# Varying a minibinder against a MucR family regulator

The target is a MucR family transcriptional regulator from Rhodobacterales, possibly a single domain of it.

Target sequence: MSGTGAGDGSGRGLRPRPAVPVETSVTPDYIICLETGRKLVLLRRHLRERLNLTPEEYRRKWGLPPEYPMAAPNYARKRAQIYP

Starting minibinder: MKKKLKELLEELKRLKKDEKFKEFPKKMDEKYDVNYSEDFYEVFEKFIKRVDEGKVTKEDFEDLLEIFEVLYLLDGGINKEIARKLFELLYED

Predicted structure:
């Protein structure tokens, strides 16, 4: 709970309503963009191209932890295995 | 145009015409219930165009590498060589 309260989102525009609940936005095979509702393997490019947001700006906007993924977990895990 | 880049471009242009290849991104959408194929084709076509115009950037290479890595790692067995060539172009000097 403490992480979502940091920075005090009581300013009414700081907590827009997400397309899906944050806790359901990440599955092993995809991430759902909280702004657009799109199911994606690669979130970072989507944020850049469609929303002009960096990952840090996106995480800050939605109160997300720094470890919130920018790519689907199964993809990210497999990718890490080929880049020691 | 560098030899490695010219070879990559020729391979990408062949893949663009390959009907079996064009199906893989769409099958990814169906298999994983994602919006991947539209981004794949957009990045793929943009890269070819920008190389032909002499305007390709490091970001264009990174984008192309990422979409091929998705296809390679999740579809289970294609185009490892494309990802390798892109990695070489990005990080060899």
């Amino acid at each position: 709970m403490s992480g979502t309260g940091a920075g005090d989102g009581s300013g009414r525009g700081l907590r827009p309503r997400p397309a899906v609940p944050v806790e359901t936005s990440v599955t092993p095979d995809y991430i759902i963009c909280l702004e657009t509702g799109r199911k994606l393997v690669l979130l970072r490019r989507h944020l850049r191209e469609r929303l002009n947001l960096t990952p840090e700006e996106y995480r800050r906007k939605w109160g997300l932890p720094p470890e919130y993924p920018m790519a689907a977990p199964n993809y990210a895990r497999k990718r890490a295995q080929i880049y020691p | 145009m560098k030899k490695k880049l010219k070879e990559l471009l020729e391979e990408l242009k062949r893949l663009k015409k390959d009907e079996k290849f064009k199906e893989f991104p769409k099958k990814m959408d169906e298999k994983y219930d994602v919006n991947y194929s539209e981004d794949f084709y957009e990045v793929f076509e943009k890269f070819i165009k920008r190389v032909d115009e002499g305007k390709v950037t490091k970001e264009d290479f990174e984008d192309l590498l990422e979409i091929f890595e998705v296809l390679y790692l999740l579809d289970g067995g294609i185009n490892k060589e494309i990802a390798r060539k892109l990695f070489e172009l990005l990080y060899e000097d």

All structures and binding effects described here were predicted by computation, not measured.

## 1. I67W and E69Y

This mutant was predicted to bind worse than the starting design. Binder Glu69, on helix 4, had formed a salt bridge with target Arg79 and hydrogen bonds to target Tyr75 and Tyr83. Tyrosine kept only packing, against Tyr75 and Arg79. Trp67 made fuller contact with target Leu42 than isoleucine had, apparently without compensating. The starting design remained the incumbent, the best design so far.

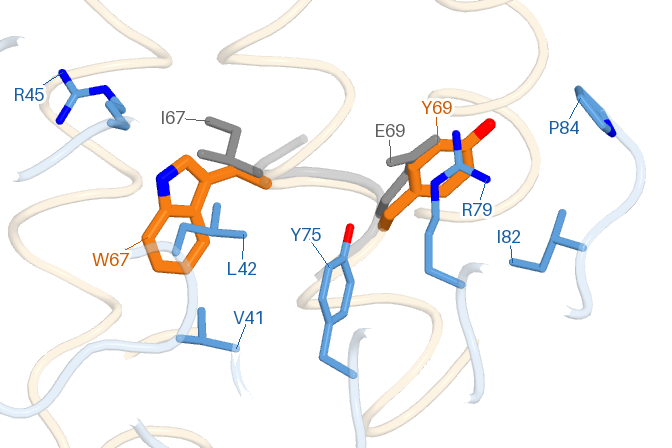
E69Y and I67W near target Leu42, Tyr75 and Arg79, with old side chains gray, new ones orange and target residues blue. The close-ups each come from a single predicted structure, whose polar contacts are dashed; a bond that most other predictions lack is treated as absent in the text.

## 2. E59Y and V70I

Predicted affinity fell sharply. On binder helix 4, Tyr59 still leaned on target Arg48 but could not form glutamate's salt bridge. Ile70 met the same target residues as valine: Val41, Leu42 and Tyr75. The binder's Asn35 lost its backbone-to-backbone hydrogen bond with target Lys39, so added bulk may have shifted the fit.

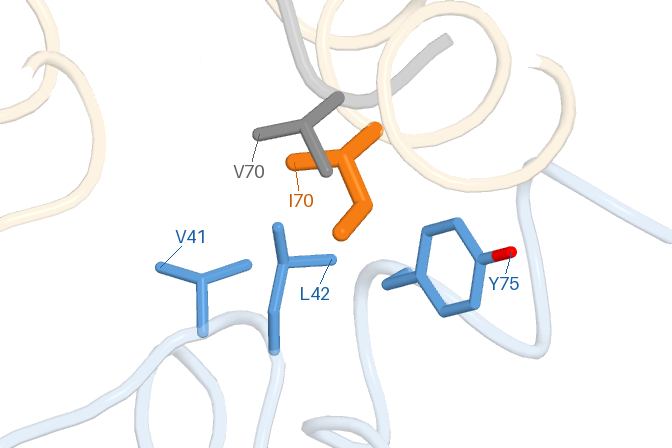
V70I beside target Val41, Leu42 and Tyr75.

## 3. V34S and E66D

The calculation strongly disfavored this pair. Val34, in a binder loop, had nestled against target Tyr30, Lys39 and Val41, whereas the small, polar serine only grazed Lys39. Binder Asn35 again lost its backbone pairing. On helix 4, Asp66 touched target Leu42 but lacked glutamate's salt bridge to target Arg44. Either mutation could have been responsible.

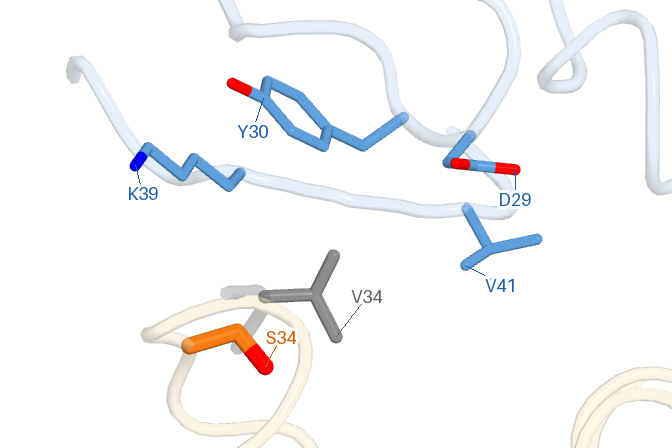
V34S among target Asp29, Tyr30, Lys39 and Val41.

## 4. V34A and D63E

By the model, this mutant was far less likely to bind. No reliable complex emerged, so its contacts could not be read. Alanine trimmed the binder loop's nonpolar valine, while glutamate lengthened a helix 4 side chain that had bridged to target Arg45 and Arg48.

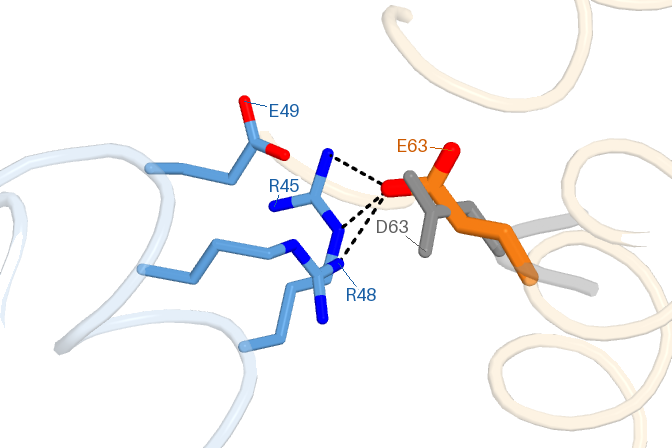
D63E near target Arg45, Arg48 and Glu49.

## 5. V70A and L73V

Computed binding went down when these helix 4 side chains shrank. Binder Ala70 kept target Leu42 and Tyr75 but no longer reached Val41. Binder Val73 retained target Tyr75, Lys78 and Ile82, losing contact with Arg79 and a backbone hydrogen bond to Lys78. Together they probably left this largely nonpolar patch less well covered.

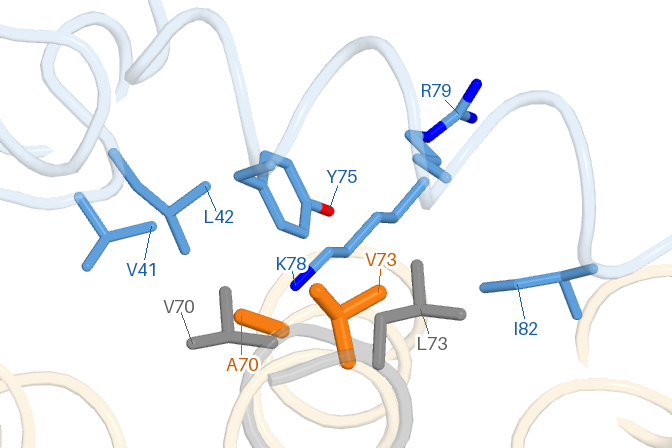
L73V and V70A facing target Val41, Leu42, Tyr75, Lys78, Arg79 and Ile82.

## 6. V34A and F87M

The mutant was predicted to bind much worse, and the model could not place it with confidence. Phe87, on binder helix 5, had rested against target Tyr83. Every mutant so far that shrank binder Val34 had fared badly, suggesting that its packing mattered, although it was never changed alone.

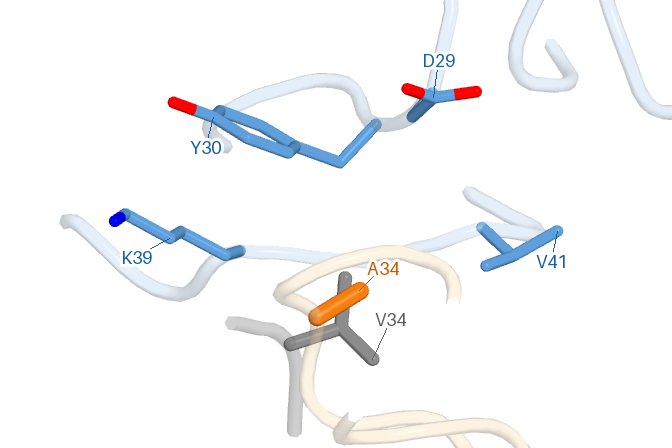
V34A near target Asp29, Tyr30, Lys39 and Val41.

## 7. F24A and E59Q

Predicted affinity rose, and this mutant became the incumbent. Binder Gln59 stayed against target Arg48, giving up the salt bridge but also removing a negative charge near target Glu49. That relief may have helped, though the mutant carrying Tyr59 had shown it was no guarantee. Position 24, on binder helix 2, had no stable target contact before or after, so contacts could not explain any contribution from it.

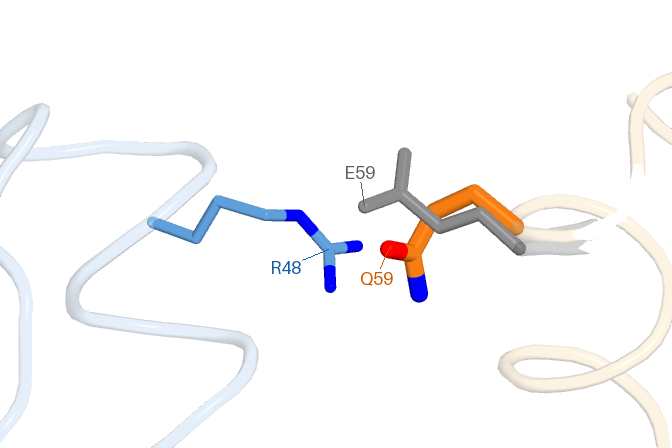
E59Q beside target Arg48.

## 8. D63Y and E66R

This pair was disfavored by the calculation relative to the new incumbent. Binder Tyr63 lay against target Arg45 and hydrogen-bonded to Glu49, in place of aspartate's salt bridges to Arg45 and Arg48. Binder Arg66 kept contact with target Leu42 but brought positive charge close to target Arg79, a plausible penalty on such a basic surface.

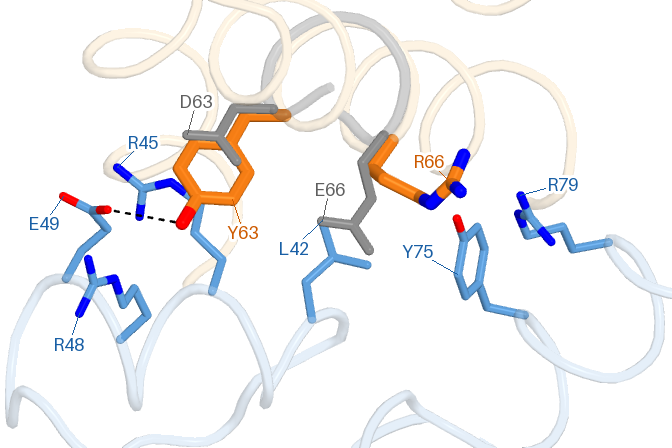
D63Y and E66R near target Leu42, Arg45, Arg48, Glu49 and Arg79.

## 9. D63L and E66D

Computed binding dropped steeply. Binder Leu63 touched target Arg45 but had no charge for salt bridges, and binder Asp66 contacted target Leu42 just as glutamate had. Aspartate's shorter reach may have been a liability, but the contacts did not separate the mutations' effects.

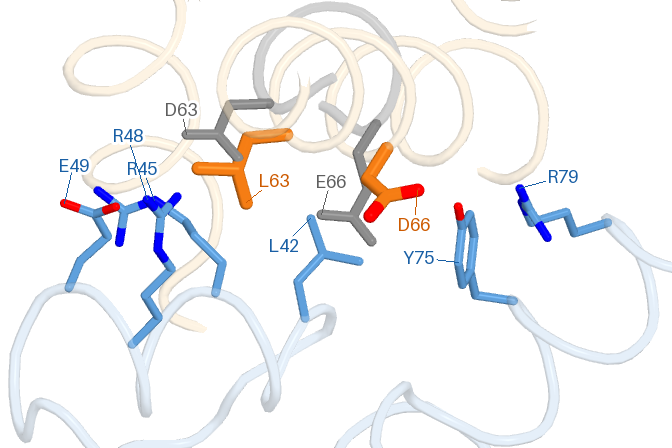
D63L and E66D near target Leu42, Arg45, Arg48 and Glu49.

## 10. E69N and F87M

Predicted affinity was about unchanged, and the incumbent stayed. Binder Asn69 lost the salt bridge to target Arg79 and the hydrogen bond to Tyr75, but kept the one to Tyr83. Binder Glu66 picked up contacts with Tyr75 and Arg79, perhaps compensating. Met87 met target Tyr83 as phenylalanine had. Its tolerance here pointed toward V34A as the problem in mutant 6.

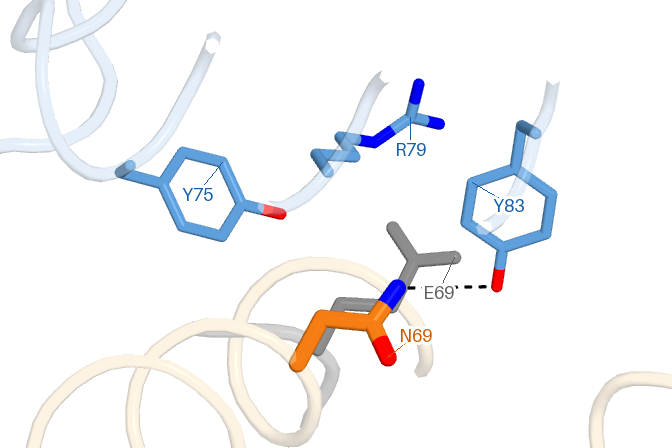
E69N beside target Tyr75, Arg79 and Tyr83.

## 11. D63L and L73V

The calculation favored this combination, which took over as the incumbent. Binder Leu63 only brushed target Arg48 and Glu49, shedding aspartate's salt bridges along with its likely repulsion from Glu49. Binder Val73 kept leucine's contacts with target Tyr75, Lys78, Arg79 and Ile82, while binder Asp39 and Glu66 settled against target Arg45.

Each mutation had appeared earlier in a mutant with lower predicted affinity. That cast suspicion on their former partners, E66D and V70A, without showing which mutation helped here.

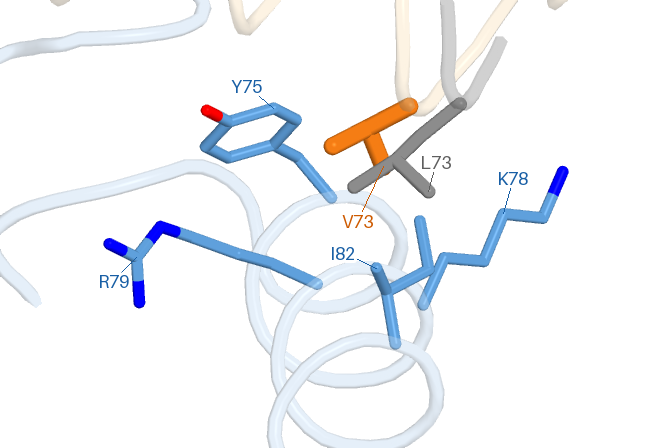
L73V against target Tyr75, Lys78, Arg79 and Ile82.

## 12. V34T and E66D

This mutant was predicted to bind far worse. Threonine resembles valine in shape but swaps a methyl for a hydroxyl, and binder Thr34 kept target Tyr30 while losing Val41. Binder Glu66 had by now lain along target Arg45 and bridged to Arg48; the shorter aspartate did neither and scarcely reached Leu42. Both losses probably mattered.

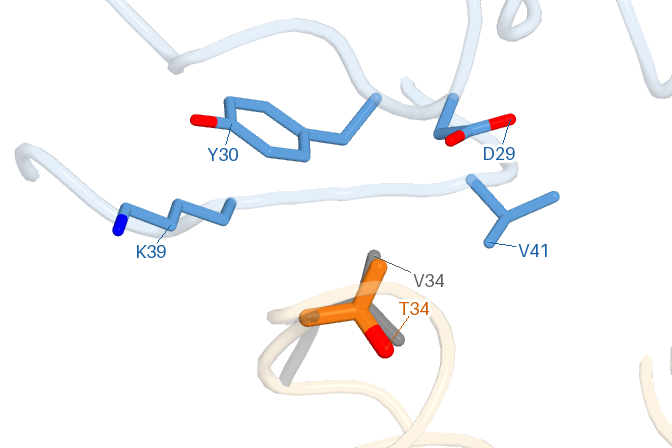
V34T near target Asp29, Tyr30, Lys39 and Val41.

## 13. V43I and E69R

The model rated this mutant much less likely to bind. Ile43, on binder helix 3, made fuller contact with target Arg45 than valine had. Binder Arg69, however, replaced the salt bridge to target Arg79 with a like-charge encounter and lost the hydrogen bond to Tyr83. Since neutral asparagine had been tolerated, charge reversal seemed the likelier cause.

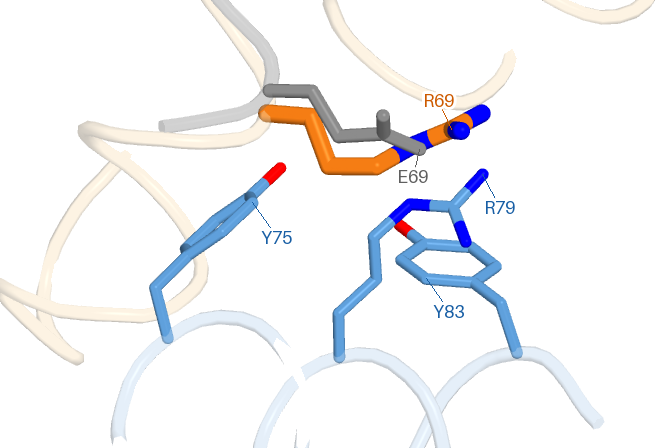
E69R beside target Tyr75, Arg79 and Tyr83.

## 14. E42D and L63E

Computed binding declined. Glu42, on binder helix 3, had formed a salt bridge with target Arg50, but the shorter aspartate held no lasting contact. Binder Glu63 put negative charge back near target Glu49 without recovering the salt bridges of the original aspartate. Either change could have weakened the electrostatic match.

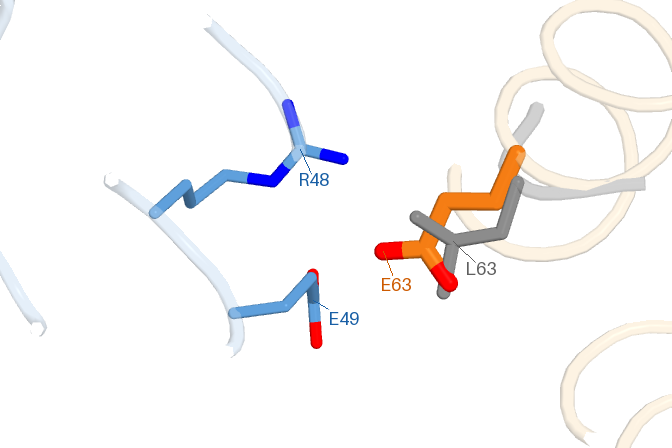
L63E near target Arg48 and Glu49.

## 15. D33S and Y72A

The mutant was predicted to bind better and replaced the incumbent. In the binder loop, Ser33 gave up aspartate's salt bridge to target Lys39 and only skimmed Tyr30 and Lys39. On helix 4, Ala72 still touched target Ile82. Binder Glu69 and Arg84 gained contact with Ile82, and Arg84 hydrogen-bonded to its backbone. Removing the bulky tyrosine may have allowed a closer fit, though neither mutation was tested alone.

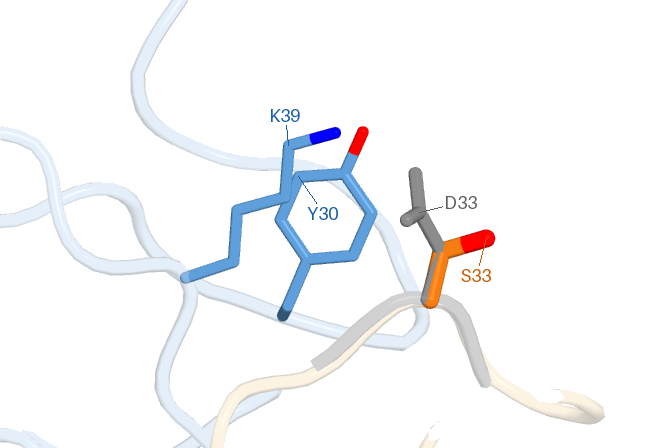
D33S beside target Tyr30 and Lys39.

## 16. D39E and I67E

Predicted affinity fell a long way, and the incumbent was kept. Glu39, on binder helix 3, retained aspartate's salt bridges to target Arg45 and Arg50 and added a hydrogen bond to His46. Binder Glu67 traded isoleucine's packing against Arg45 for a salt bridge and contact with target Leu42, while binder Glu66 lost its packing against Arg45. The contacts did not explain so large a fall, though burying charge beside Leu42 may have been costly.

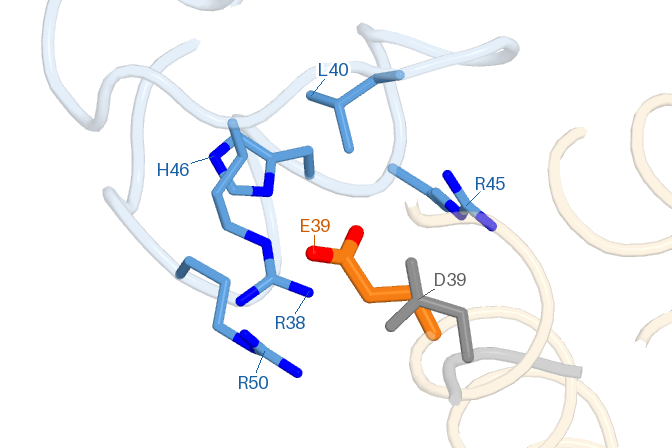
D39E near target Arg45, His46 and Arg50.

## The resulting design

Mutant 15 was the best overall, carrying F24A, D33S, E59Q, D63L, Y72A and L73V. It was predicted to bind far better than the starting design, with a confidently modelled interface.

Final sequence: MKKKLKELLEELKRLKKDEKFKEAPKKMDEKYSVNYSEDFYEVFEKFIKRVDEGKVTKQDFELLLEIFEVLAVLDGGINKEIARKLFELLYED

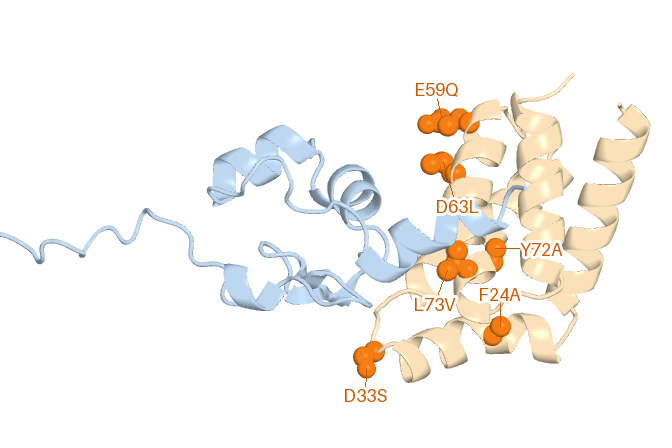
The final complex, with the target pale blue, the binder pale orange and side chains that differ from the start as orange spheres.

## What this target wants from a binder

Because mutations came in pairs, single-position preferences remain inferences. The predictions favored compact nonpolar side chains over the target's hydrophobic patches: binder Val34 against Tyr30 and Val41, Val70 against Val41, Leu42 and Tyr75, and Ala72 and Val73 around Ile82. Binder Asn35 paired with the target's strand backbone at Lys39, and binder Arg84 and Phe87 covered target Ile82 and Tyr83. Methionine was tolerated at 87.

Around these patches, the predictions favored acids of suitable length facing target arginines: binder Glu38 with Arg38, Asp39 with Arg45 and Arg50, Glu42 with Arg50, Glu66 with Arg48, and Glu69 with Arg79, although asparagine was tolerated at 69. Not every salt bridge was needed. The best design had neutral Gln59 and Leu63, where acids had sat near target Glu49, and neutral Ser33.

The calculations disfavored mutants with smaller or polar residues at binder position 34, aspartate at 42 or 66, arginine at 66 or 69, tryptophan or glutamate at 67, and alanine or isoleucine at 70. Overall, they favored preserving snug nonpolar packing and keeping acids where they reached an arginine without crowding target Glu49.